# Mutations in an antibody Fv against Colletotrichum EC29

The target is the EC29 protein from Colletotrichum: MFSHTLVFLAATLAALAQPALGLPTEQLDARQTVCSLNEKTWTATMTGTCSISGGPAMVCDQRTDLKNLVVQKNTMLSASGLGNNRFECRGYQQWQCCSTN

The starting Fv, numbered sequentially along each chain: VH: DVQLQESGPSLVKPSQTLSLTCSVTGDSITNGGWSWIRKFPGNRLEYMGYVYYNDPPNYNPSLKSRISITRDTSKNQYYLDLNSVTTEDTATYYCANLIRGYWGQGTLVTVSA VL: DIVLTQSPATLSVTPGNSVSLSCRASQSVQEFLHWYQQKSHESPRLLIKYADELESGIPSRFRGRGRGTRFRLSINSVETEDFGMYFCQQRYDEPYTFGGGTKLEIK

All structures and outcomes here are computed predictions, not experimental results.

## VL Y50F

The thing to know about VL Y50F is that it greatly strengthens the predicted interaction with the target. The starting design cannot be placed reliably, whereas the mutant settles with F50, in CDR-L2, against target Y92. Only a hydroxyl is removed, suggesting that this site prefers a nonpolar ring. The mutant becomes the parent sequence.

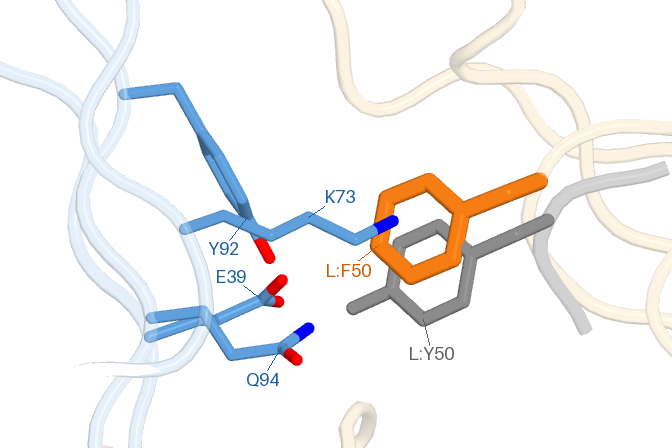
VL Y50F near target E39, K73, Y92 and Q94, with the old side chain gray, the new one orange and target residues blue. In every panel, a dashed line is a polar contact in that particular model; only those that persist from model to model count as bonds in the text.

## VH Y52P

Looking at VH Y52P, the predicted binding verdict is neutral, and the parent sequence stays. In CDR-H2, Y52 rests against target K40 and W95, while proline finds no lasting partner. The Fv shifts, losing VH contacts with target N38, V59 and D61 but gaining VL contacts with target K73, T75 and M76, which may compensate.

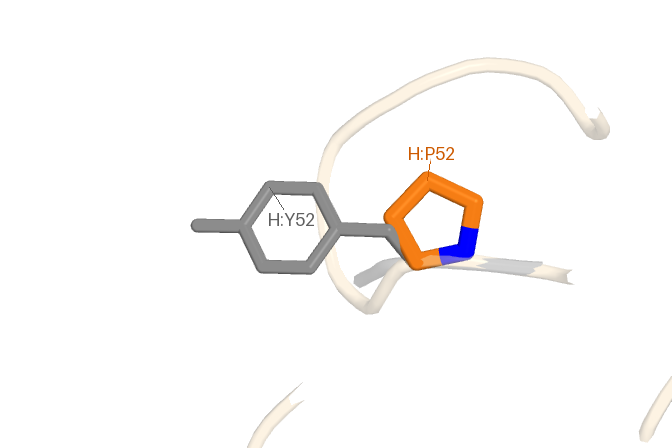
VH Y52P, with the old binder laid onto the new pose and no target residue close enough to draw.

## VL F32V and VL F50Y

If we introduce VL F32V and VL F50Y together, the model predicts much looser binding, and neither is kept. In the parent sequence, F32 of CDR-L1 lies against target L77 and Y92, and F50 also meets target Y92. The mutant has no reliable placement. Shrinking one ring's site to valine and restoring the other's hydroxyl could each contribute.

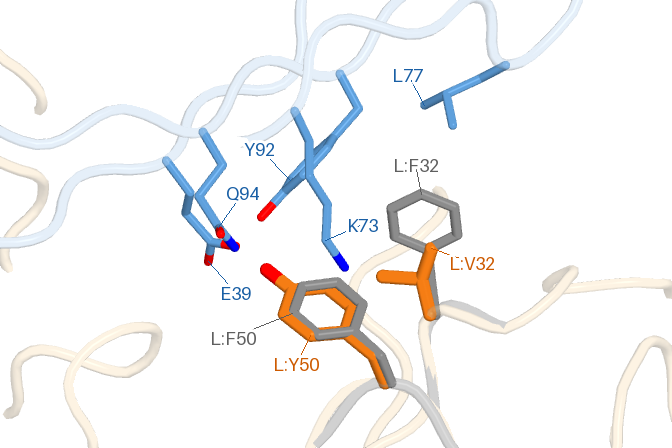
VL F32V and F50Y laid onto the earlier pose, near target E39, K73, L77, Y92 and Q94.

## VH G32N

With VH G32N, the predicted hold on the target is essentially unchanged, so the parent sequence stands. The backbone of G32, in CDR-H1, hydrogen-bonds to target N38; asparagine instead leans on N38 and bonds to the target L37 backbone. As the pose moves, new VL contacts with target K73 and T75 may offset lost VH contacts with target V59, D61 and W95.

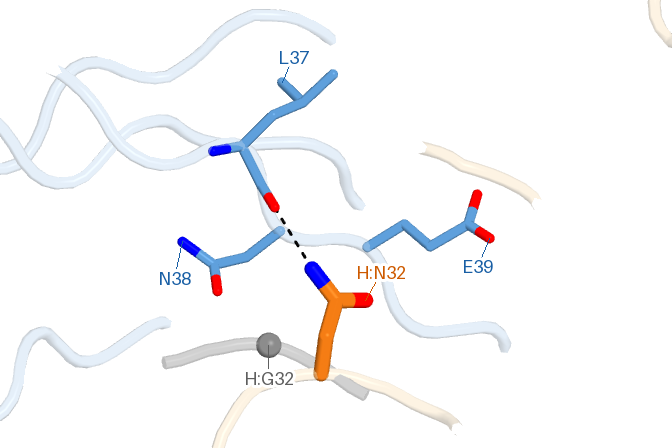
VH G32N beside target L37, N38 and E39.

## VH I99L

The thing to know about VH I99L is that it strengthens the predicted interaction, and it enters the parent sequence. Both side chains, in CDR-H3, lie along target L37, N38 and E39. The pose shifts, bringing VL F32 to target T75 and VL F50 to target K73, while VH T30, G32 and Y52 lose contacts. Similar exchanges accompany neutral steps, so they do not explain the gain; leucine's shape may simply fit this strand better.

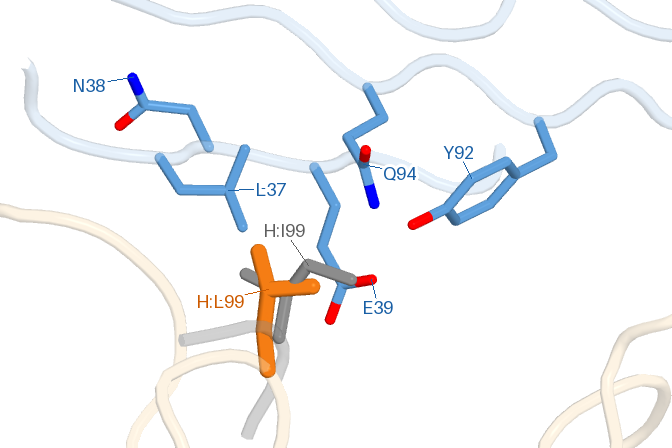
VH I99L among target L37, N38, E39, Y92 and Q94.

## VH Y52S

Looking at VH Y52S, the computed verdict is neutral, and the mutation is not retained. Y52 now hydrogen-bonds to the target E39 backbone, whereas serine makes no steady contact. VH L99 also loses touch with target N38, and VH R100 loses its bond to target S36. Since proline is tolerated too, this ring seems dispensable.

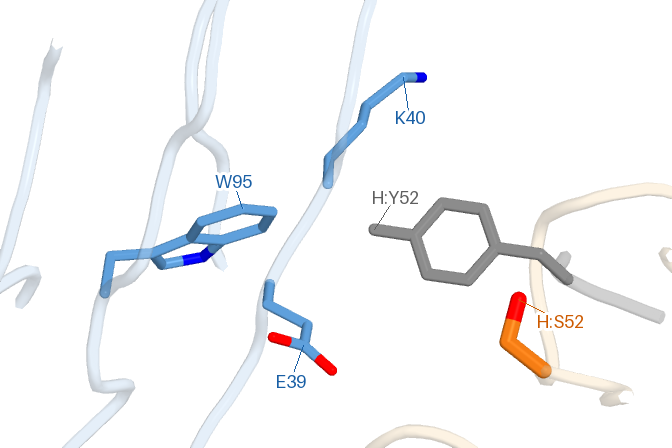
VH Y52S near target E39, K40 and W95.

## VL F32I

If we introduce VL F32I, predicted binding is far looser, so the parent sequence keeps phenylalanine. F32 spans target T75, L77 and Y92, but with isoleucine the Fv has no dependable placement. Hydrophobicity alone appears insufficient, and the breadth of a flat ring probably matters.

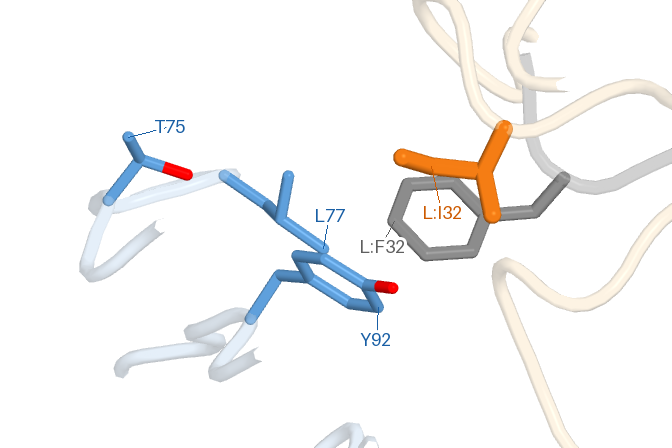
VL F32I beside target T75, L77 and Y92.

## VH G32A and VH R100F

With VH G32A and VH R100F, the modelled hold loosens greatly, and both are discarded. G32 only grazes target N38, while R100, in CDR-H3, hydrogen-bonds to target S36, N38 and the L37 backbone. The mutant cannot be placed with confidence. Phenylalanine's ring cannot make those bonds, a plausible cause, although alanine's share is not isolated.

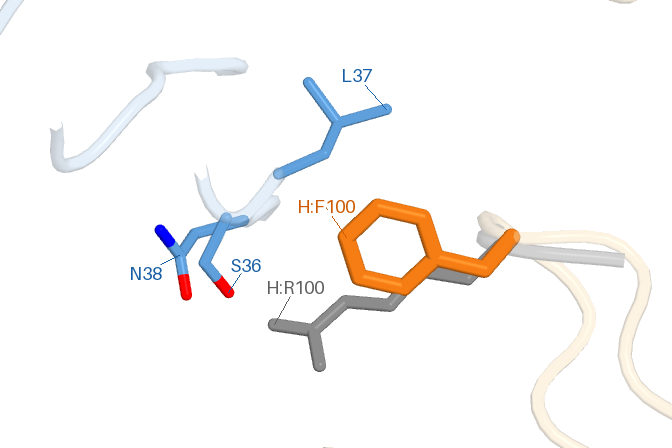
VH R100F laid onto the earlier pose, near target S36, L37 and N38.

## VH N31T and VL Y92H

The thing to know about VH N31T with VL Y92H is that the pair strengthens the predicted interaction, and both join the parent sequence. In CDR-H1, N31 has no stable partner, whereas T31 hydrogen-bonds to target S36. In CDR-L3, histidine repeats tyrosine's contacts: it rests on target L77, bonds to that residue's backbone, and bonds through its own backbone to target R90. VL Q30 loses its bond to the target L77 backbone. This step alone cannot apportion the credit.

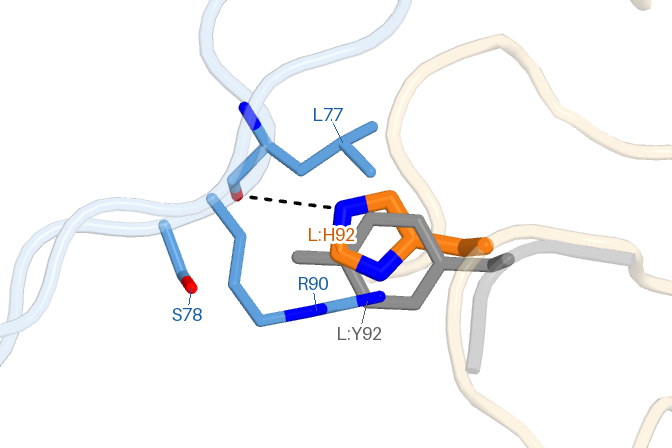
VL Y92H beside target L77, S78 and R90.

## VL F32L

Looking at VL F32L, the predicted verdict is strongly unfavorable, and F32 stays. Leucine still meets target L77 and Y92 but loses T75. Together with the isoleucine result, this suggests that branched aliphatic side chains cover the patch less well than an aromatic ring.

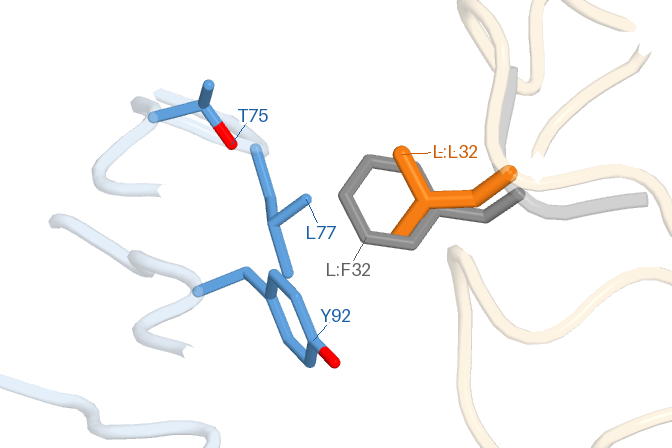
VL F32L beside target T75, L77 and Y92.

## VL H92Y

If we introduce VL H92Y, predicted binding holds steady, and the parent sequence keeps histidine. Tyrosine makes the same contacts with target L77 and R90, while a shift in pose moves the VL Q30 hydrogen bond from the backbone of target M76 to that of L77. Because this reversion costs little, VH N31T probably supplies most of the earlier pair's gain.

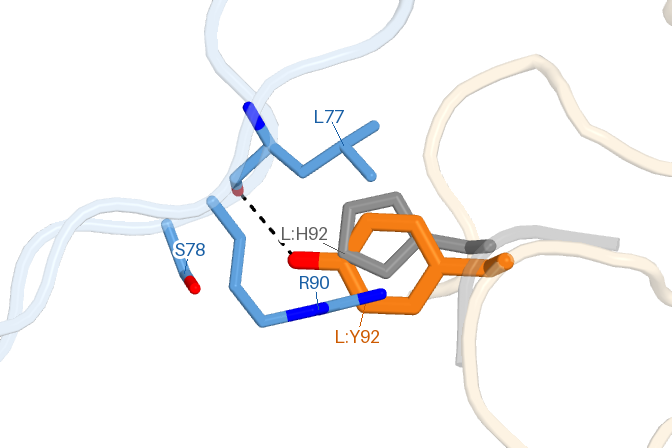
VL H92Y beside target L77, S78 and R90.

## VL Y96F

With VL Y96F, the computed hold is about the same, and the mutation is left out. Y96, in CDR-L3, only brushes target T41, and phenylalanine has no persistent contact. The hydroxyl seems to matter little here.

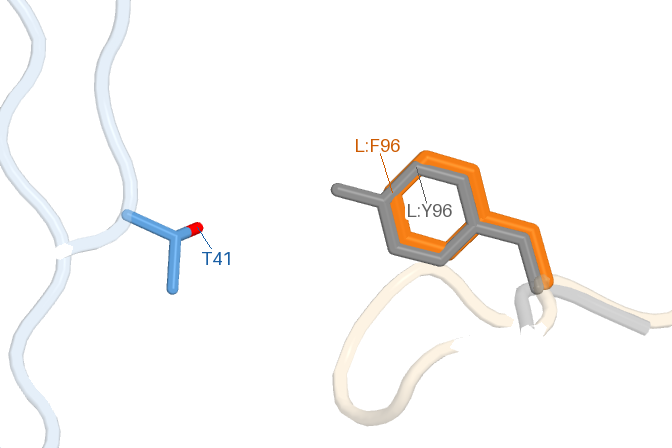
VL Y96F near target T41.

## VL H92R

The thing to know about VL H92R is that it weakens the predicted interaction, so histidine remains. Arginine preserves the contacts with target L77 and R90 but brings a positive charge close to R90. Repulsion is the likely cost, one that tyrosine and a largely uncharged histidine avoid.

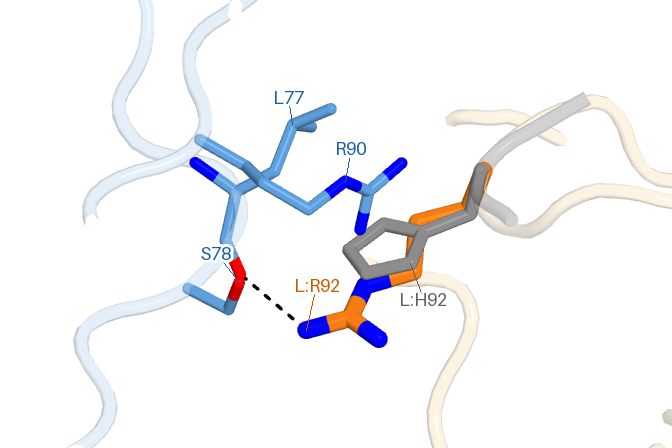
VL H92R beside target L77, S78 and R90.

## VL F50Y

Looking at VL F50Y alone, the predicted verdict is unfavorable, and F50 is retained. Phenylalanine sits against target K73 and Y92. In a shifted pose, tyrosine keeps the K73 contact but hydrogen-bonds to target Y92 and Q94 in place of packing on Y92. These bonds may not repay the lost packing and the cost of stripping water from the hydroxyl.

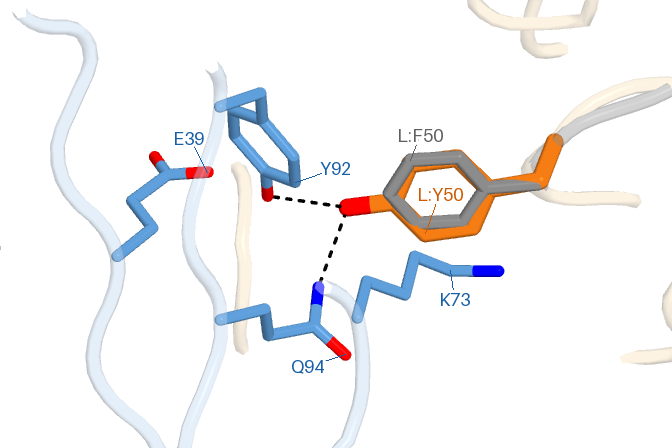
VL F50Y among target E39, K73, Y92 and Q94.

## VH R100Y

If we introduce VH R100Y, the model predicts looser binding, and the parent sequence is unchanged. Both residues lie against target L37 and bond to its backbone, but tyrosine loses the bond to target S36 as the pose moves. That bond also disappears harmlessly with VH Y52S, so arginine's reach or charge may matter as well.

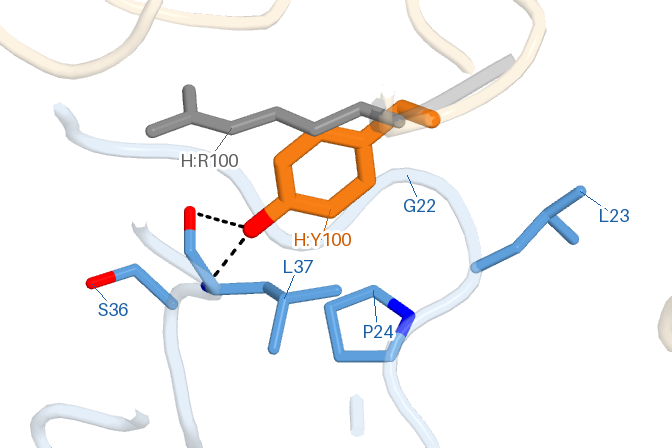
VH R100Y, with the old binder laid onto the new pose, near target G22, L23, P24, S36 and L37.

## VH R100K and VL F50R

With VH R100K and VL F50R, the predicted hold loosens sharply, and neither is adopted. R100 engages target S36 and L37, and F50 meets target K73 and Y92, but the mutant finds no reliable placement. Lysine lacks arginine's broad hydrogen-bonding group, while R50 would put a positive charge near target K73. Either or both could be responsible.

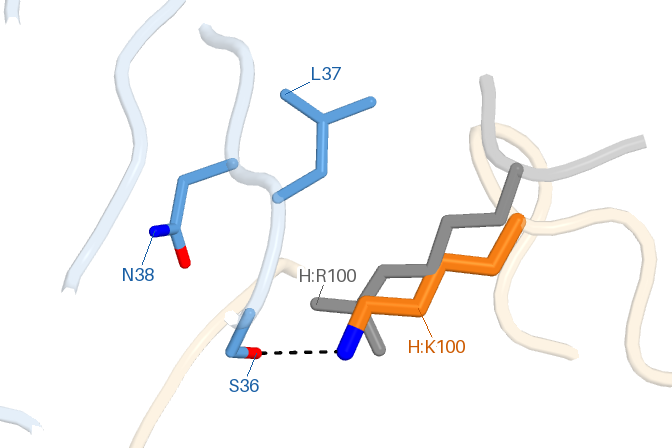
VH R100K beside target S36, L37 and N38.

## VH D55G

The thing to know about VH D55G is that it greatly weakens the predicted interaction, so aspartate stays. D55, in CDR-H2, forms a salt bridge with target K40, which glycine cannot replace. The pose shifts, and VH R100 loses its bond to target S36. The charge pair probably anchors this loop, though glycine's flexibility may add to the loss.

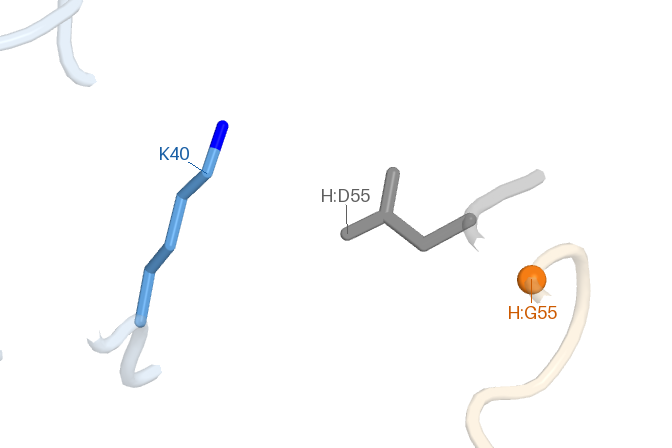
VH D55G near target K40.

## The resulting design

The best design carries VH N31T, VH I99L, VL Y50F and VL Y92H. It has a confidently modelled interface and is predicted to bind far better than the starting Fv.

Its sequence is: VH: DVQLQESGPSLVKPSQTLSLTCSVTGDSITTGGWSWIRKFPGNRLEYMGYVYYNDPPNYNPSLKSRISITRDTSKNQYYLDLNSVTTEDTATYYCANLLRGYWGQGTLVTVSA VL: DIVLTQSPATLSVTPGNSVSLSCRASQSVQEFLHWYQQKSHESPRLLIKFADELESGIPSRFRGRGRGTRFRLSINSVETEDFGMYFCQQRHDEPYTFGGGTKLEIK

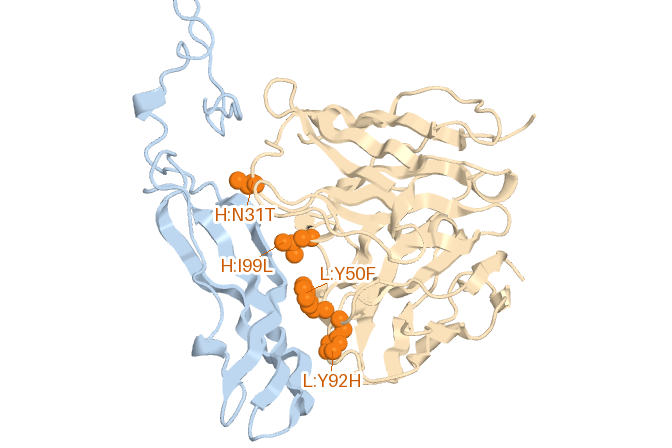
The whole final complex, with the target pale blue, the binder pale orange and side chains that differ from the start as orange spheres.

## What the predictions favor against EC29

On the target surface formed by K73, T75, L77 and Y92, the predictions favor phenylalanine at both VL 32 and VL 50. Along the target strand from S36 to E39, they favor leucine at VH 99, arginine at VH 100 and, probably, threonine at VH 31 as a partner for S36. Histidine and tyrosine serve about equally at VL 92, against target L77.

Acidic side chains meet the target's positive charges: VH D55 pairs with target K40, VL E53 with target K73 and VL D93 with target R90, although only the first is tested by mutation. VL Q30 adds a bond to the target M76 backbone. VH 52 and VL 96 tolerate the substitutions tried.

The predictions argue against branched aliphatic residues at VL 32, a ring hydroxyl at VL 50, tyrosine at VH 100, a positive charge beside target R90, and removing the aspartate that faces target K40.